The target is nitrogen regulatory protein P-II from Actinomycetota.

Target sequence: MKLITAVIKPQKLDDVKSALRAIGVKGITVSEVSGVGRQGGHVEVYRGAEYPIDLLSKIRFEILAETKDVQPIIDAIVKSAATGQIGDGKIWVTAVEEVVRVRTGERGSAAV

Starting nanobody, numbered sequentially along its chain: QWQLVESGGGLVQAGGSLRLSCTASGFTVDKLDMGWYRQTAGNEREWVAFIFPKGFTLYADSVKGRFTISRDNAKNTVYLQMNSLKPEDTAVYYCAALDDDSRRGDDFTKYWGQGTPVTVSS

Folding the sequences together gives this model.
Amino acid sequence: MKLITAVIKPQKLDDVKSALRAIGVKGITVSEVSGVGRQGGHVEVYRGAEYPIDLLSKIRFEILAETKDVQPIIDAIVKSAATGQIGDGKIWVTAVEEVVRVRTGERGSAAV
Amino acid sequence: QWQLVESGGGLVQAGGSLRLSCTASGFTVDKLDMGWYRQTAGNEREWVAFIFPKGFTLYADSVKGRFTISRDNAKNTVYLQMNSLKPEDTAVYYCAALDDDSRRGDDFTKYWGQGTPVTVSS
Repeated sequence: MKLITAVIKPQKLDDVKSALRAIGVKGITVSEVSGVGRQGGHVEVYRGAEYPIDLLSKIRFEILAETKDVQPIIDAIVKSAATGQIGDGKIWVTAVEEVVRVRTGERGSAAV
Repeated sequence: QWQLVESGGGLVQAGGSLRLSCTASGFTVDKLDMGWYRQTAGNEREWVAFIFPKGFTLYADSVKGRFTISRDNAKNTVYLQMNSLKPEDTAVYYCAALDDDSRRGDDFTKYWGQGTPVTVSS
């Protein structure tokens, strides 16, 4: 099992959800997050003082998947979320040692 | 009411081509997630290709480079161009429209056509 984590621009939330739904991804966790990335921090000047750019809101997707499904899911997220601009976000994949469905106690791929 | 009508299926030799059409009524094809699925006997329908309102497309690995999905908004029609066909592509092909209500999370409505059979002989 793998955990796919993607942080994307908020305006792409619906496009990513639609793409993942179309390819049969069912278990998607979505959260709103804040961060500073390589989006080109700008300093605003007011009365001679410099003010750093505020944190930017992003959407985080978390998807549990079998290893064979990781690349199709990454491709779907990239195609639906990319604009070609700085701040499009990033995706990373982590190994998951155990998955358990809380309601039933099912484990592994049966829990997803 | 919403309807999808597929056409263009048939018998074709391996290496050949077919173009499937899906004409929609009751909605416009550029407003919903539109796609093609296929089904072999005894199996669940599997996704093949999708085109999304903003124009990006997705393909199943088994058809990448051989199949192309497109749409013609004036005819309210979605196409699947199938090239370099293989016997493994033999299936009933279904057009689908997904009603993407972002407020529903895990639930969405799929609208299906009647299916158009494709047979690829060796």

All structures and binding effects described here are computed predictions, not experimental measurements.

## Mutant 1: F52L and D100Y

The predicted effect of F52L with D100Y, judged against the starting design as the baseline, is a large reduction in binding. In the baseline, F52 of the binder's CDR2 rests against target helix residues S18, A19 and A22, while D100 of CDR3 forms a salt bridge with target R21. The substitutions remove a flat aromatic face and a negative charge. The mutant cannot be placed reliably on the target, and neither change can be blamed alone.

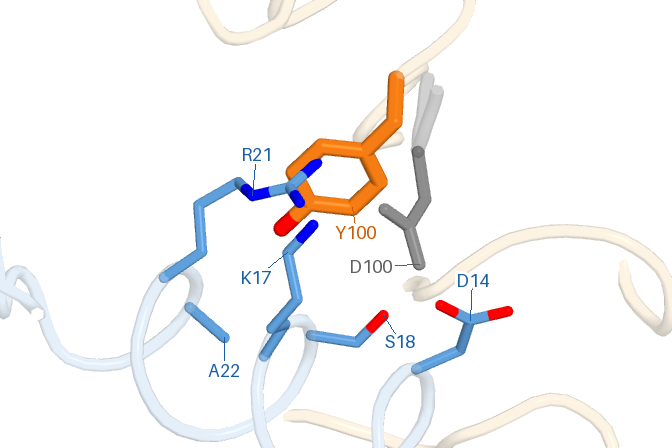
D100Y, overlaid on the baseline pose near target K17, S18 and R21, with the old side chain in gray, the new one in orange and target residues in blue. These views use one predicted model apiece and draw its polar contacts as dashes; some don't hold up in repeat predictions, and the text doesn't count them.

## Mutant 2: D100E and S102Y

Applied to the baseline, D100E and S102Y are predicted to disfavor binding strongly. Glutamate keeps the charge that pairs with target R21 but carries it farther out, and tyrosine adds bulk at a CDR3 position with no persistent target contact. No dependable complex emerges, so the cause is unclear, but conserving the charge does not protect this pair.

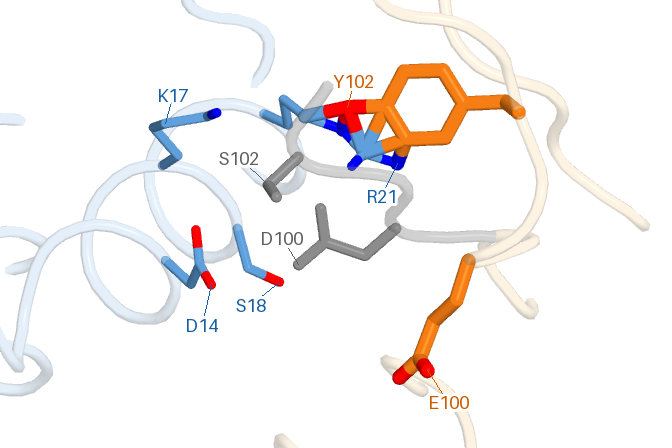
D100E and S102Y beside target D14, K17, S18 and R21.

## Mutant 3: D33V and F56E

The mutant carrying D33V and F56E is classed, by prediction, as strongly affinity-reducing. D33 in CDR1 only grazes target S18, whereas F56 in CDR2 lies against target A19, K79 and S80. Glutamate might seem a good partner for that lysine, but a ring probably covers the alanine and the lysine's hydrocarbon stem better. The mutant has no trustworthy pose to confirm this, and D33V may contribute.

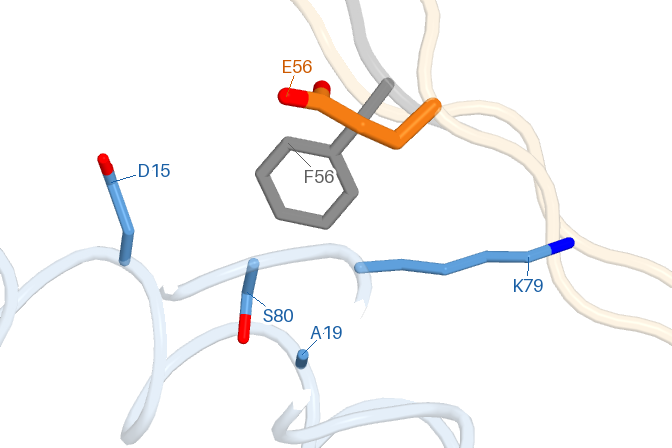
F56E with target D15, A19, K79 and S80.

## Mutant 4: D99R and G105Y

With D99R and G105Y in place, binding is expected to increase greatly relative to the baseline. G105 in CDR3 scarcely reaches target R21. Tyrosine there packs against target K17, R21, V25 and I28 and hydrogen-bonds to the backbone of R21 and V25, where the helix gives way to a loop. Elsewhere, binder D33 gains a salt bridge with target R21, binder F56 reaches target D15, and binder K54 no longer sits near the like charge of target K12.

Binder position 99 makes no lasting contact before or after, so the tyrosine is the likelier source of the gain, although an indirect effect of the arginine is possible. Both substitutions enter the baseline.

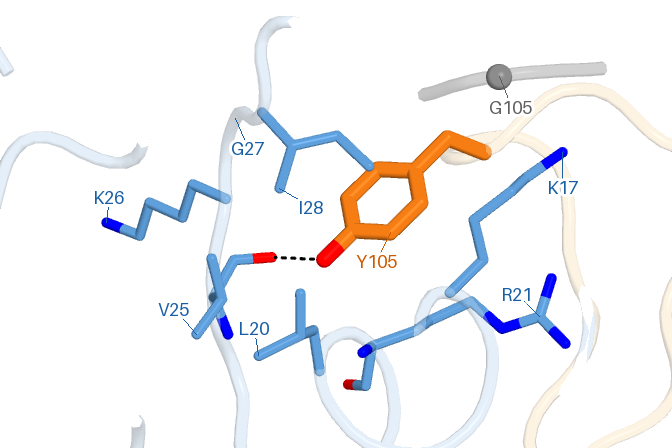
G105Y among target K17, L20, R21, V25 and I28.

## Mutant 5: F52H and L98I

The variant with F52H and L98I is modelled to bind less strongly than the baseline. Isoleucine at CDR3 position 98 preserves the contact with target A22. Histidine at position 52, however, only brushes target D15 and S18, giving up phenylalanine's packing on S18, A19 and A22. Binder F50 picks up target A19, but binder F56 loses target D15 and binder K54 again approaches target K12. The smaller, more polar ring seems a poorer match for this alanine-rich helix face.

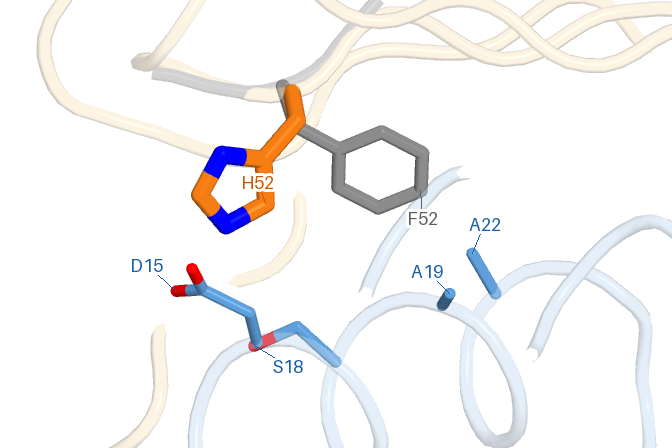
F52H facing target D15, S18, A19 and A22.

## Mutant 6: F50W and D101K

Judged against the baseline, the computed effect of F50W with D101K is an improvement in binding. F50 in CDR2 packs against target A22. Tryptophan keeps that contact and adds a hydrogen bond to the A22 backbone, something its indole NH allows and a phenyl ring cannot offer. This plausibly explains the gain, since CDR3 position 101 has no stable contact with either side chain, though its charge reversal is not tested separately. Both substitutions are carried forward.

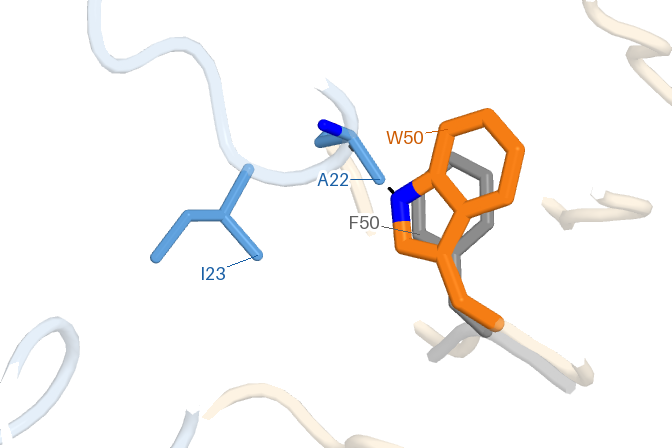
F50W next to target A22 and I23.

## Mutant 7: D33Q and D100Y

Introduced into the baseline, D33Q and D100Y strongly disfavor predicted binding. Each aspartate forms a salt bridge with target R21 in the baseline. In the mutant, Q33 turns to target S18, packing against it and hydrogen-bonding to its backbone, while Y100 lies against R21. Binder Y105 gains a hydrogen bond from its backbone to that arginine, and binder F56 loses target D15. The new contacts evidently do not compensate, but the cost could lie in lost charge pairing, in the larger side chains, or in both.

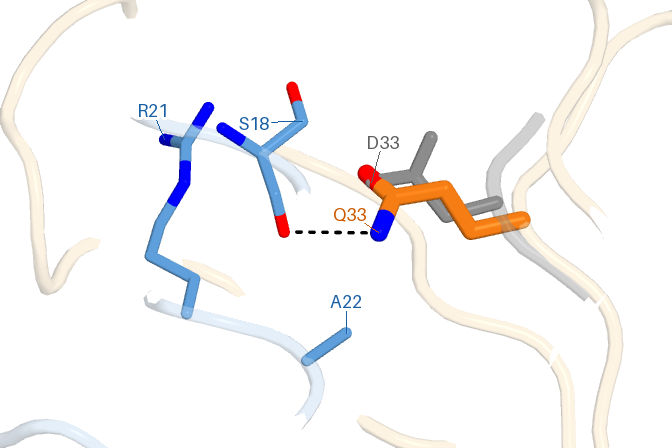
D33Q with target S18, R21 and A22.

## Mutant 8: L58H and L98Y

The combination of L58H and L98Y ranks as strongly affinity-reducing in the predictions. L58 in CDR2 spans target A19, A76 and K79, on neighboring helices, and binder L98 in this baseline lies against target R21. The mutant finds no convincing binding position. A polar ring may suit the alanines poorly, and tyrosine may be too large at position 98.

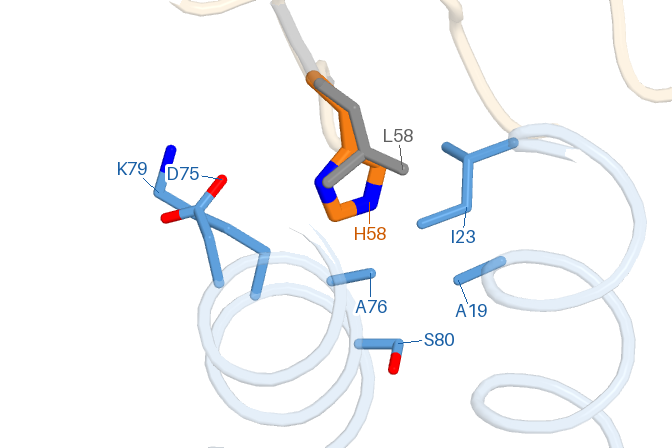
L58H, overlaid on the baseline pose near target A19, I23, A76 and K79.

## Mutant 9: D33R and Y105R

Once D33R and Y105R are made, binding is expected to fall far below that of the baseline. The first substitution reverses a charge paired with target R21, and the second removes the ring lying against target K17, R21, V25 and I28. Repulsion between the new arginines and this basic patch is a reasonable inference, although the modelled complex is too uncertain to show it.

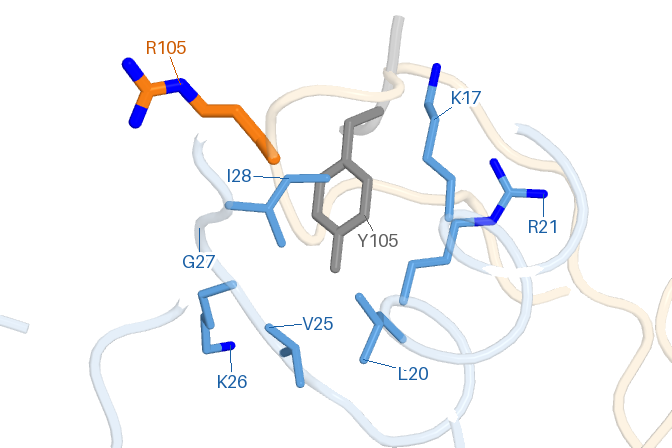
Y105R, overlaid on the baseline pose among target K17, R21, V25 and I28.

## Mutant 10: K31R and Y105P

The K31R and Y105P variant is predicted to bind much less strongly than the baseline. CDR1 position 31 has no sustained target contact as either lysine or arginine. Proline at 105 retains packing on target K17 but loses R21, V25 and I28, along with the hydrogen bonds to the target backbone. Binder D61 also comes near the like charge of target D75. Loss of the tyrosine's reach and hydroxyl group is the most likely cause.

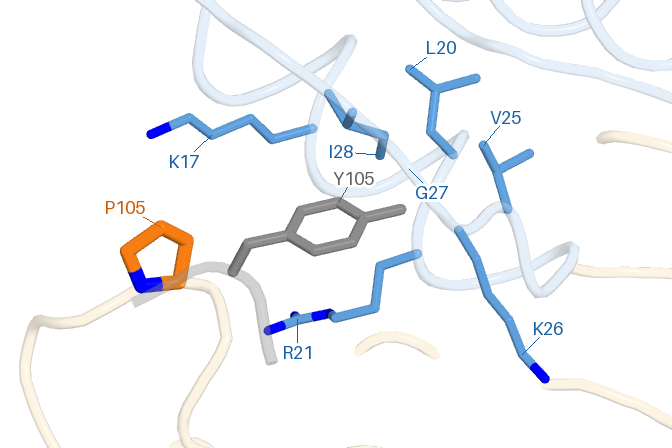
Y105P with target K17, R21, V25 and I28.

## Mutant 11: F52T and Y105R

The expected effect of F52T with Y105R is a large reduction in binding from the baseline. Aromatic rings disappear from separate parts of the interface, one over target S18, A19 and A22, the other where the target helix meets the loop. Threonine is probably too small to cover the first surface, and arginine may be repelled at the second. No reliable pose is available to distinguish these effects.

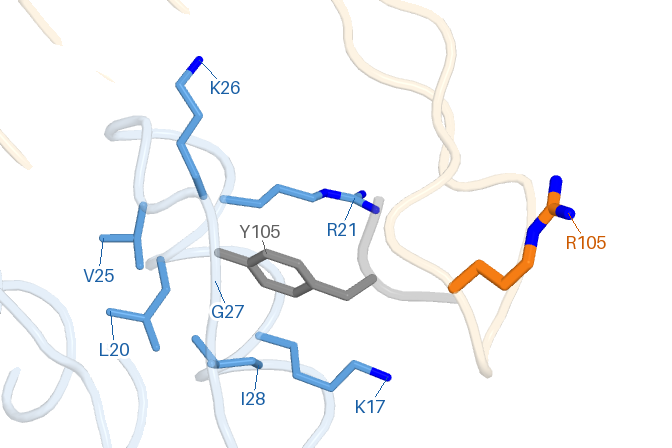
Y105R, superimposed on the baseline pose beside target K17, L20, R21, V25 and I28.

## Mutant 12: T57L and D100P

Applied to the baseline, T57L and D100P are predicted to favor binding. CDR2 position 57 only skims target K79, before and after. Proline at 100 gives up the salt bridge with target R21 for a marginal contact, and binder D33 loses its bridge as well. Binder Y105, meanwhile, gains packing on target L20 and a hydrogen bond from its own backbone to target R21.

The salt bridges to R21 are therefore dispensable in this setting. Proline may hold CDR3 in a shape that seats the tyrosine better, but its contribution cannot be separated from that of T57L. Both substitutions join the baseline.

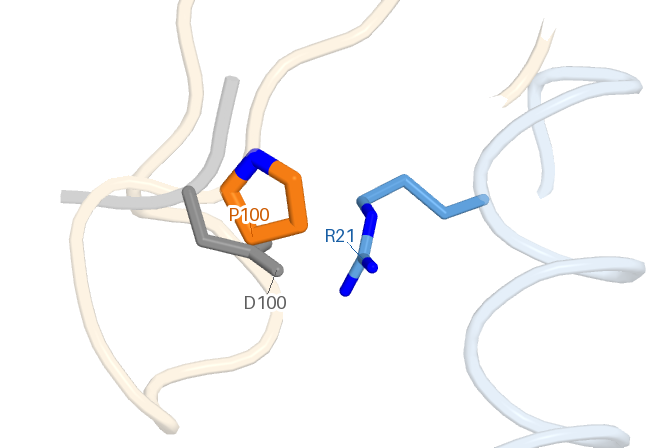
D100P beside target R21.

## Mutant 13: W50F and Y105P

For the mutant with W50F and Y105P, the computed classification is affinity-reducing. Phenylalanine still rests on target A22 but cannot hydrogen-bond to its backbone. Proline touches target K17 and I28, without the tyrosine's hydrogen bonds or its packing on L20, R21 and V25. The salt bridge from binder D33 to target R21 returns, yet apparently does not make up for these losses.

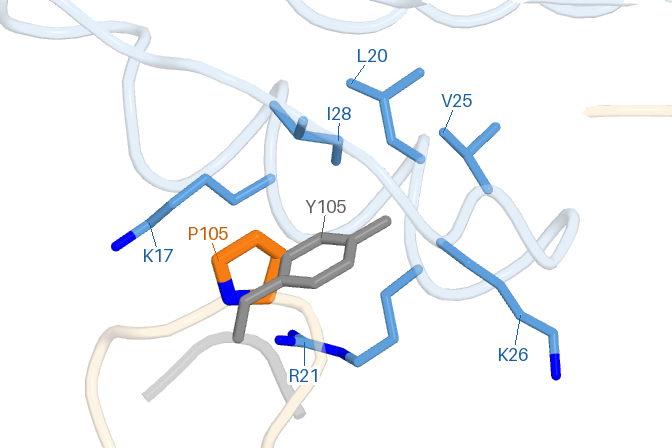
Y105P among target K17, L20, R21, V25 and I28.

## Mutant 14: R103Y and Y105W

With R103Y and Y105W, binding is expected to decrease sharply relative to the baseline. R103 in CDR3 hydrogen-bonds to target K17 through its backbone, which another residue could in principle also do. Tryptophan keeps position 105 aromatic but is larger than tyrosine and lacks its hydroxyl, so it may fit poorly against target R21 and V25. The mutant's placement is uncertain, and either substitution could be responsible.

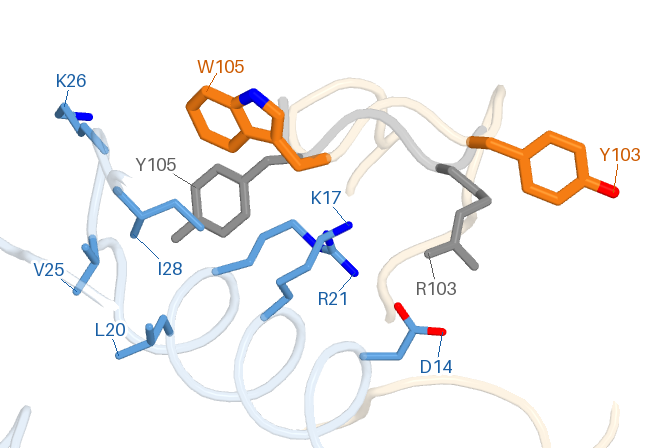
Y105W and R103Y, overlaid on the baseline pose near target D14, K17, R21, V25 and I28.

## Mutant 15: F56Y and L58F

The variant combining F56Y and L58F is computed to bind far more weakly than the baseline. Binder F56 covers target D15, A19, K79 and S80, and binder L58 sits alongside it on target A19, A76 and K79. Both substitutions look conservative, but they enlarge side chains that share one surface. Crowding is a possible explanation, though no well-defined complex is obtained to support it.

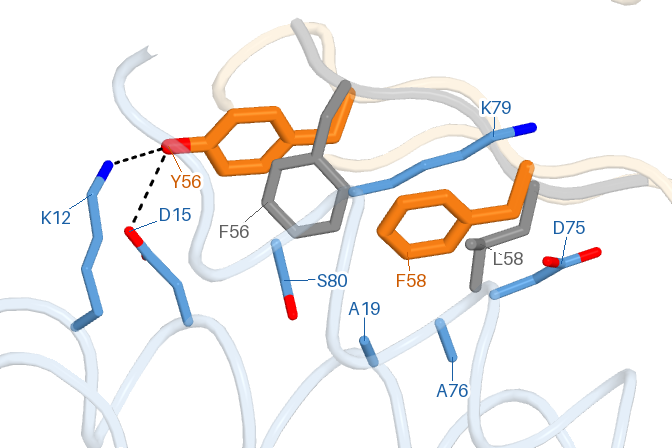
L58F and F56Y with target D15, A19, A76, K79 and S80.

## Mutant 16: K54A and Y105P

Against the baseline, the predicted effect of K54A with Y105P is a large loss of binding. K54 in CDR2 packs against target D15 and forms a salt bridge with it, which alanine cannot do. Proline again removes the ring and hydroxyl of binder Y105. The mutant has no credible docked arrangement, and because Y105P also appears in other weakened mutants, the separate cost of K54A remains unknown.

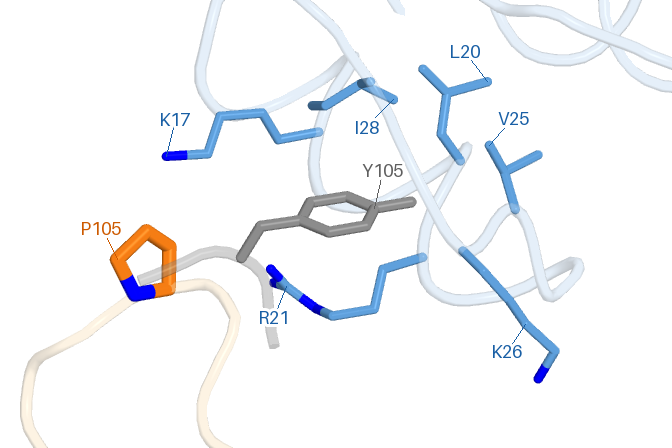
Y105P, overlaid on the baseline pose near target K17, L20, R21, V25 and I28.

## The resulting design

The best design is mutant 12, which carries F50W, T57L, D99R, D100P, D101K and G105Y and is predicted to bind far better than the starting nanobody, with a confidently modelled interface.

Final sequence: QWQLVESGGGLVQAGGSLRLSCTASGFTVDKLDMGWYRQTAGNEREWVAWIFPKGFLLYADSVKGRFTISRDNAKNTVYLQMNSLKPEDTAVYYCAALRPKSRRYDDFTKYWGQGTPVTVSS

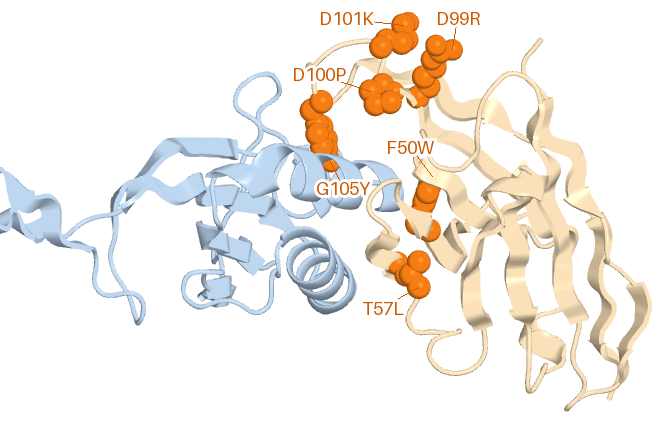
The whole final complex, with the target in pale blue, the binder in pale orange and the side chains that differ from the start as orange spheres.

## What the target asks of a binder

The predictions favor a binder that covers the target helix from D15 to I23 with aromatic and aliphatic side chains and hydrogen-bonds to the backbone near its end. Tyrosine at binder position 105 does both, packing against target K17, L20, R21, V25 and I28, and tryptophan at 50 does likewise at target A22. Along the helix, the favored binder residues are F52 over target S18, A19 and A22, W47 against target I23, and L98 and F108 against target R21. Binder F56 and L58 extend this nonpolar cover to the neighboring helix around target K79.

At the edges, the favored design pairs binder K54 with target D15 and binder K64 with target D75, although neither pairing is tested alone. Target R21 does not require an acidic partner: proline at binder position 100, together with T57L, is preferred to aspartate, whereas mutants with glutamate or tyrosine there fare much worse.

Because all substitutions come in pairs, the cautions about single positions are inferences. The predictions argue against replacing binder Y105, even with tryptophan, against a smaller or more polar residue at 52, against added polarity or bulk at 56 and 58, and against arginine at 33 or 105, close to the target's basic K17 and R21.